# Mutating a minibinder against bacterial alanine racemase

The starting design is a 73-residue minibinder that sits against its target with several strands and one helix. The target, bacterial alanine racemase, interconverts L- and D-alanine; the sequence here may be just one domain of it.

Target sequence: AATDQEIQNAASLNMEELLGNYEQAQRLSVWAKQQGLTLAYHLGLNAGGMDRNGLELDSALGKQQALRMTKLLNLKLVVIMTHYAVEDEKYVRERLAVFNQQTDWIIKKAKLKREALTLHTANSFATLTVPESHLDMVRAGGVI

Starting design: QKRIIIDGDTVRMRYKRRDKGNYAIIDPVFIFPRGSEAADYWKSMIEEKFGSKPEFYDKGNNSVLKARIKLPQ

Modelled complex:
Amino acid sequence: AATDQEIQNAASLNMEELLGNYEQAQRLSVWAKQQGLTLAYHLGLNAGGMDRNGLELDSALGKQQALRMTKLLNLKLVVIMTHYAVEDEKYVRERLAVFNQQTDWIIKKAKLKREALTLHTANSFATLTVPESHLDMVRAGGVI
Amino acid sequence: QKRIIIDGDTVRMRYKRRDKGNYAIIDPVFIFPRGSEAADYWKSMIEEKFGSKPEFYDKGNNSVLKARIKLPQ
């Protein structure tokens, strides 16, 4: 998890933060307000089955936290994404369905515009084996 | 044929799958912009991960990557 200093350093470099929990997002929001800035960020969902990798929308708490994140001042959500834990076609299809359901829910509940968001899930394996995982973009290798 | 974004490159892709019971054969074709670093990575990754050496060549302003991948299922 990123410390307050790491968050400050990344924002100073005009980098878009990947956030996977409400507490990190709240800290970034407070910092951005103090600087008079609005910062773009990426929401990581743990829809792909990774251990403690992103926000968990399987629970009421996780759903509440997701909605609270979208309402934080001085932040702008621009990306929602996940990582797949297993390189297996069936696994990818099942987790993609979860990701799509969760993103649809967030977009509807937070009244976001789908066209304003970039959604991506696919690593190289998913790109090659599950075309429906391509969404708005894919990640090549270890770069993302 | 489908257009996808890979690391900022617009890439055209075809995808052909044939199911053979205990495995599937997948024949992807990617058309990258010529000189794409992503193309070089994908060529190496397919060979390393799937044990299949892709066909990789330049054609005009593009680099074409063709592979045959056998997936257990």

Every structure and outcome here comes from computed predictions of the interface, not from measured affinities.

The binder's first strand pairs with the target backbone at V138, and the following loop residue, D7, reaches the target's A140. The binder's P28, F30, W42, M45, I46, F50 and I69 gather around L128, on a target helix. The binder's R17 and K49 form salt bridges with the target's E89 and E87, respectively.

Each step mutates the best design so far, the incumbent, and is compared with it. Mutated positions always belong to the binder.

## Step 1: K to I at position 2

K to I at position 2, in the first strand, is expected to make little difference, so the incumbent stays. Lysine hydrogen-bonds to the target's H134 and P131 backbone, whereas isoleucine only grazes H134. Those polar contacts appear dispensable.

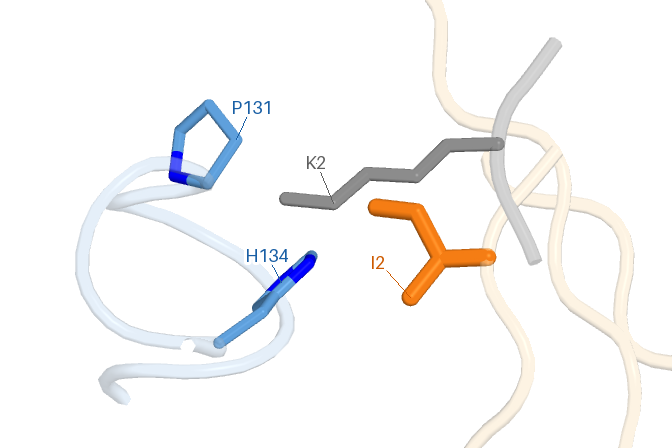
K to I at position 2 beside target P131 and H134, with the old side chain gray, the new one orange and target residues blue. The close-ups each come from a single predicted structure, whose polar contacts are dashed; the text counts only contacts that most of the models share.

## Step 2: T to V at position 10 and P to Y at position 28

Together, T to V at position 10 and P to Y at position 28 are expected to help, and both carry forward. Position 10, in the second strand, makes no lasting target contact either way. In the third strand, tyrosine keeps proline's contact with the target's L128 and adds hydrogen bonds to the T127 and L128 backbone, while the binder's K2 and Y15 lose their hydrogen bonds to the target. Tyrosine is a plausible source of the gain, but neither mutation is tested alone.

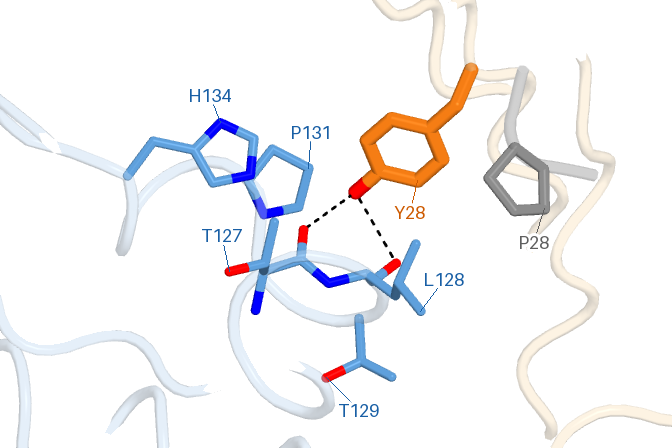
P to Y at position 28, with target T127, L128, T129, P131 and H134.

## Step 3: K to H at position 49

The prediction is essentially unchanged by K to H at position 49, in the helix, and lysine is retained. The shorter, mostly neutral histidine gives up the salt bridge to the target's E87 and finds no replacement. That bridge seems to contribute little.

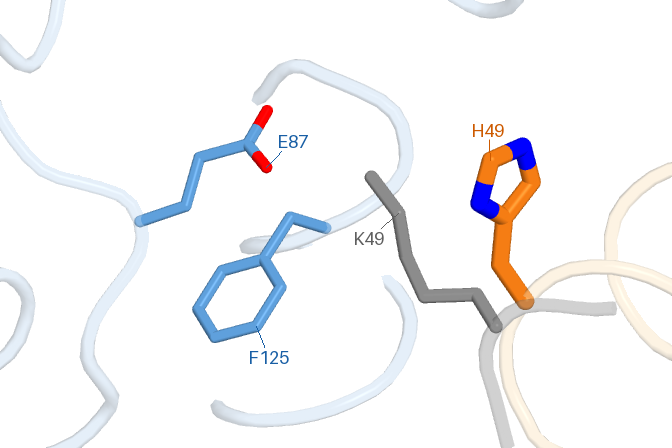
K to H at position 49, with target E87 and F125.

## Step 4: W to F at position 42

W to F at position 42, in the helix, is expected to help and enters the incumbent. Both rings rest against the target's T127, L128 and A140. Elsewhere, the binder's D7 gains backbone hydrogen bonds with V138 and A140, and its F50 meets F125, although its I69 slips off L128. A smaller ring may let the surrounding interface settle more closely.

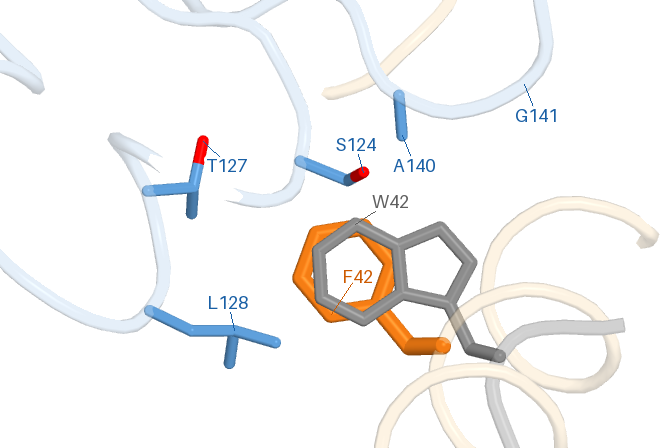
W to F at position 42, with target S124, T127, L128, A140 and G141.

## Step 5: K to F at position 49 and I to E at position 69

Combining K to F at position 49 with I to E at position 69 is expected to hurt badly, and both are dropped. Beforehand, K49 contacts the target's E87 and F125, while I69, in the fifth strand, just brushes L128. The mutant cannot be placed reliably on the target, so its contacts offer no explanation. A charge near the nonpolar L128 could be costly, but the two effects cannot be separated.

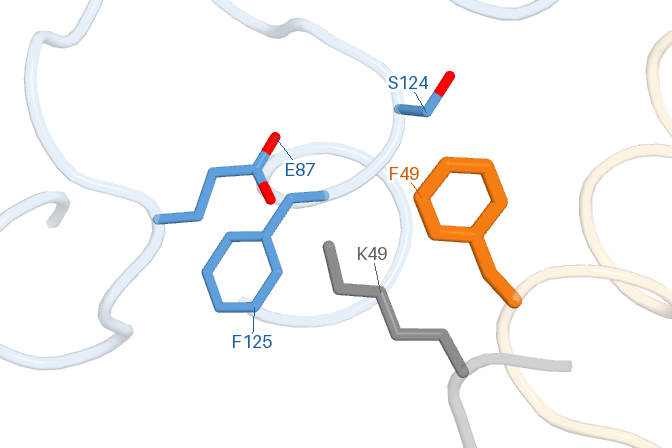
K to F at position 49, with target E87, S124 and F125.

## Step 6: I to Y at position 26 and I to A at position 46

I to Y at position 26, paired with I to A at position 46, is expected to hurt; the incumbent stands. In the third strand, tyrosine keeps isoleucine's contact with the target's P131 but loses T129. In the helix, alanine hardly reaches L128, which isoleucine covers. The binder's R17 also loses its bridge to E89. Either mutation could be responsible.

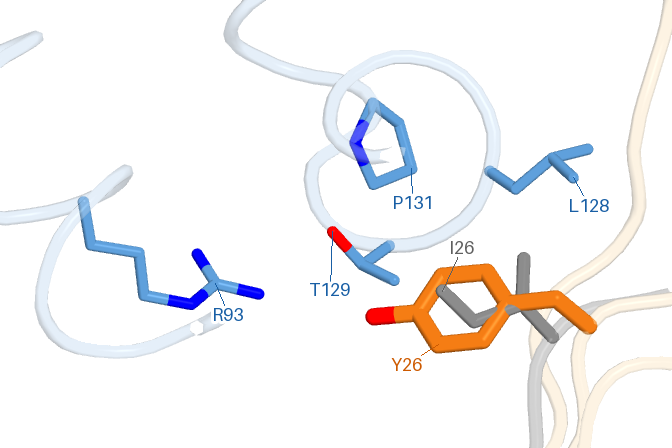
I to Y at position 26, with target R93, L128, T129 and P131.

## Step 7: Y to R at position 28

Changing Y to R at position 28 is expected to hurt, so tyrosine stays. Arginine still hydrogen-bonds to the target backbone at T127 and L128, but no longer lies against L128. The binder's D7 also loses its backbone pairing with V138. Hydrogen bonding alone seems insufficient here: the ring probably matters as a neutral surface against the leucine.

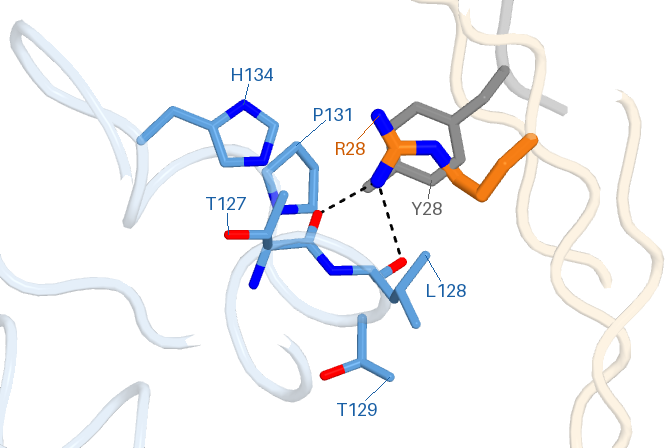
Y to R at position 28, with target T127, L128, T129, P131 and H134.

## Step 8: F to L at position 42

F to L at position 42 is expected to help, giving a new incumbent. Leucine keeps the target's L128 and A140 but lets go of T127, and the binder's M45 loses touch with L128. These losses do not explain the gain. The progression from tryptophan through phenylalanine to leucine suggests a space better suited to a modest hydrophobic side chain.

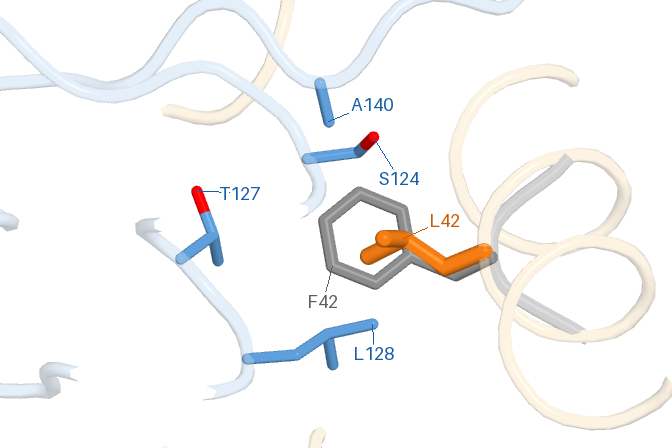
F to L at position 42, with target S124, T127, L128 and A140.

## Step 9: I to V at position 6

With I to V at position 6, in the first strand, the expected effect is negligible, and isoleucine remains. Both touch the target's V138, and new contacts from the binder's Y41 and L42 to S124 bring no evident benefit. Either beta-branched, strand-favoring residue appears adequate.

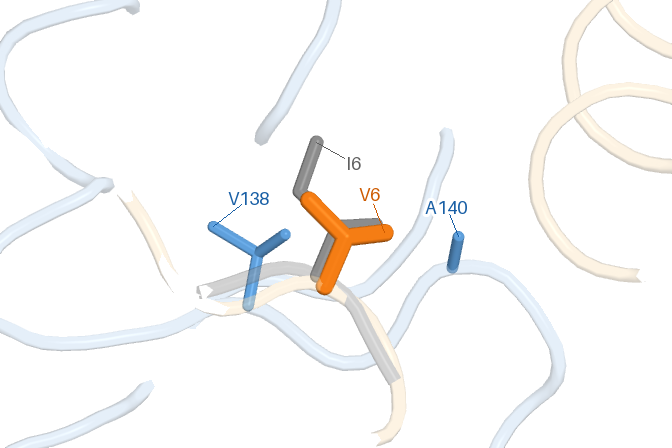
I to V at position 6, with target V138 and A140.

## Step 10: D to N at position 7

D to N at position 7, in the loop, is expected to be neutral and is not adopted. Asparagine preserves the hydrogen bonds to the target backbone at V138 and A140, loses the one to G141 and touches V143. Since it resembles aspartate in size, the negative charge looks unnecessary.

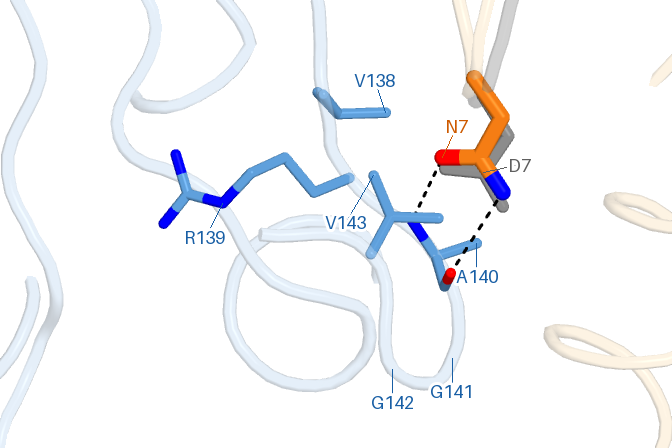
D to N at position 7, with the target stretch from V138 to V143.

## Step 11: D to Q at position 7 and Y to L at position 15

Making D to Q at position 7 alongside Y to L at position 15 is expected to hurt severely, so neither is kept. Glutamine touches the target's G141 and G142 but loses aspartate's hydrogen bonds to V138, A140 and G141. In the second strand, leucine contacts P131 as tyrosine does. Glutamine's extra length may disrupt the fit to the target loop, though a cost from leucine cannot be excluded.

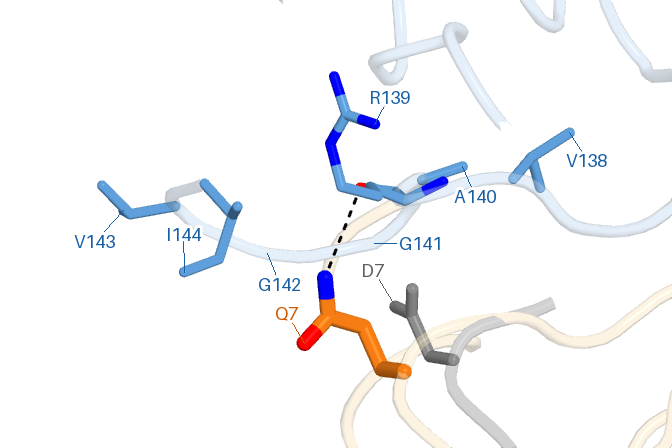
D to Q at position 7, with the target stretch from V138 to I144.

## Step 12: M to Y at position 45

M to Y at position 45, in the helix, is expected to help and is carried forward. Methionine reaches only the target's S124, whereas tyrosine spans S124, F125 and L128. Its broad ring probably covers this largely nonpolar face of the target helix more completely.

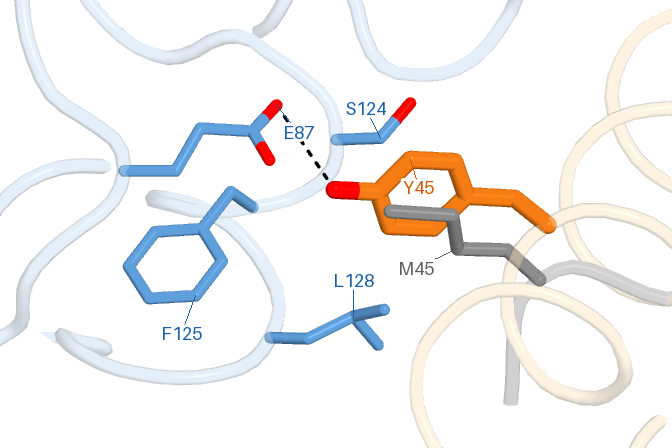
M to Y at position 45, with target E87, S124, F125 and L128.

## Step 13: I to Y at position 26

On its own, I to Y at position 26 is expected to hurt, and the incumbent holds. As in step 6, tyrosine keeps the target's P131 but loses T129. The binder's R17 again parts from E89, and also from the similarly charged R93. The bulky ring may disturb this edge of the interface. It could account for the earlier setback, leaving the effect of alanine at position 46 unresolved.

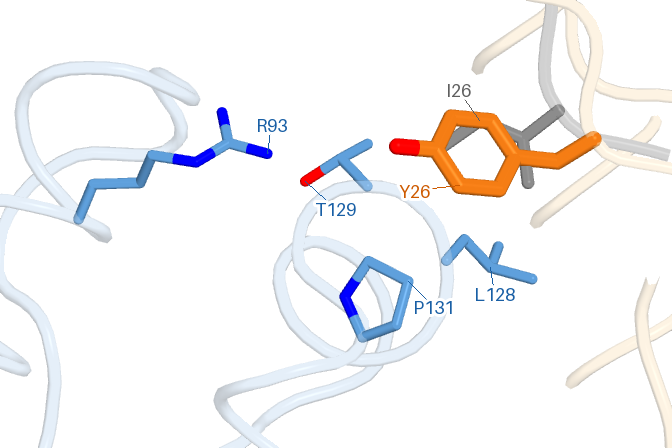
I to Y at position 26, with target R93, L128, T129 and P131.

## Step 14: G to N at position 51

No real change is expected from G to N at position 51, so glycine stays. This loop position just beyond the helix makes no persistent target contact with either residue, consistent with the flat result.

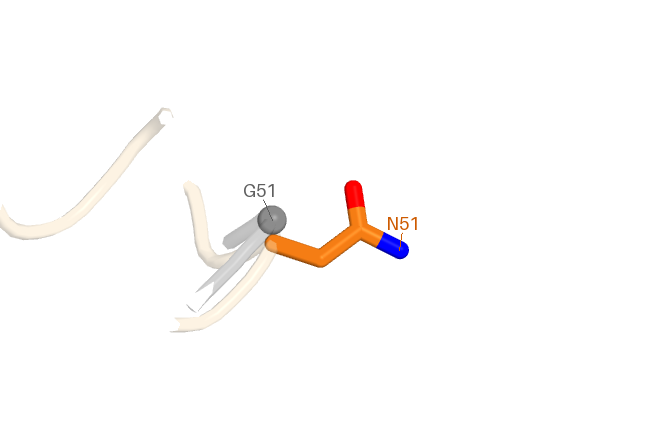
G to N at position 51, with no target residue near enough to draw.

## Step 15: I to S at position 69

I to S at position 69 is expected to hurt a great deal and is discarded. Serine trades isoleucine's nonpolar contact with the target's L128 for a hydrogen bond to its backbone, and the binder's F50 loses F125 and T129. Isoleucine may support the hydrophobic cluster around L128. That would also fit step 5, where glutamate occupies this position.

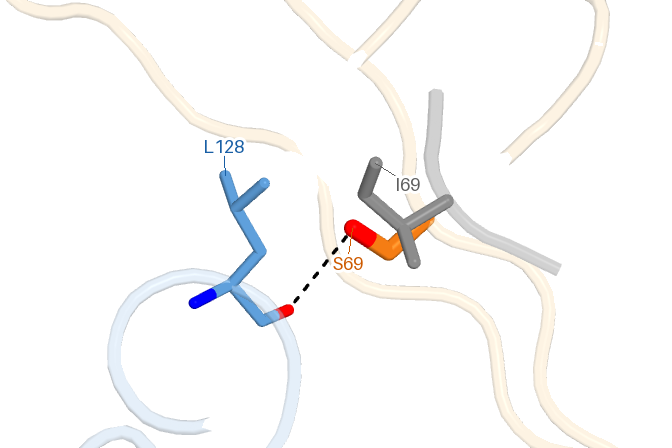
I to S at position 69, with target L128.

## Step 16: K to T at position 49

K to T at position 49 is expected neither to help nor to hurt appreciably, leaving the incumbent in place. Threonine abandons both the salt bridge to the target's E87 and the contact with F125. As with histidine, the result suggests that lysine's contacts are optional.

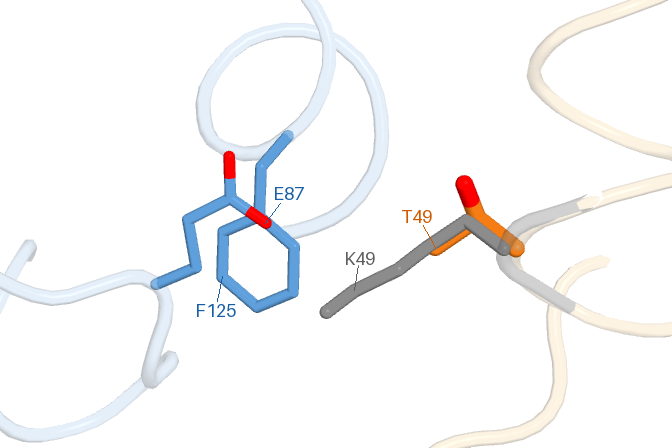
K to T at position 49, with target E87 and F125.

## Step 17: I to F at position 46

For I to F at position 46, the prediction is that it hurts heavily, so isoleucine is kept. Phenylalanine still meets the target's L128, and the binder's Y41 and Y45 gain hydrogen bonds to S124 and the F125 backbone. However, its I5 and I6 lose their contacts with M137 and V138, including I5's backbone pairing. The larger ring may shift the binder enough to peel away its first strand.

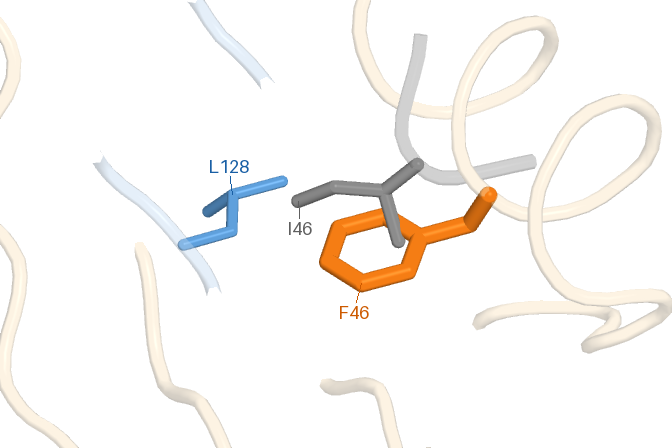
I to F at position 46, with target L128.

## The resulting design

The best design overall comes from step 12. It carries T to V at position 10, P to Y at position 28, W to L at position 42 and M to Y at position 45. It is predicted to bind far better than the starting design, with a confidently modelled interface.

Final design: QKRIIIDGDVVRMRYKRRDKGNYAIIDYVFIFPRGSEAADYLKSYIEEKFGSKPEFYDKGNNSVLKARIKLPQ

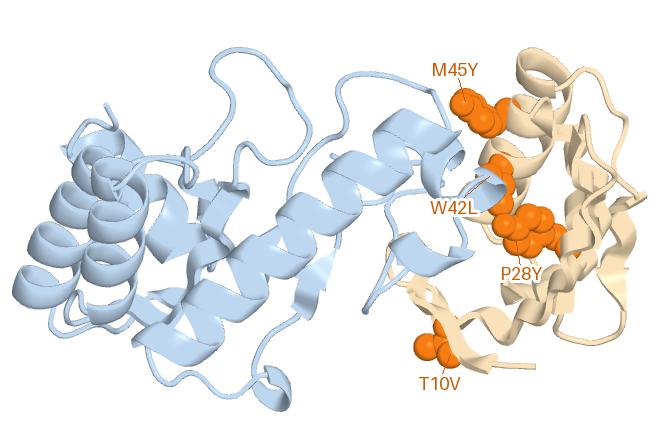
The whole final complex, with the target pale blue, the binder pale orange and side chains that differ from the start as orange spheres.

## What this target wants from a binder

The predictions favor a well-fitted hydrophobic cluster around the target's L128, extending to F125 and T129. On the binder, that means leucine rather than an aromatic at position 42, tyrosine at 45 and isoleucine at 46 and 69, alongside the unmutated F50. Position 28 favors tyrosine, which offers both a ring and backbone-directed hydrogen bonds. Position 26 favors isoleucine against the target's T129 and P131.

They also favor keeping the binder's first strand paired with the target at V138, with isoleucine or valine at position 6 and a short polar residue, aspartate or asparagine, at 7. Positions 2, 49 and 51 tolerate the single mutations tried, and the salt bridge to the target's E87 appears optional.

The predictions disfavor the larger rings tried at positions 26 and 46, arginine at 28 and a polar residue at 69. Glutamine at 7 is suspect, though never tested alone. Around L128, a new hydrogen bond seems a poor trade for a snug nonpolar fit.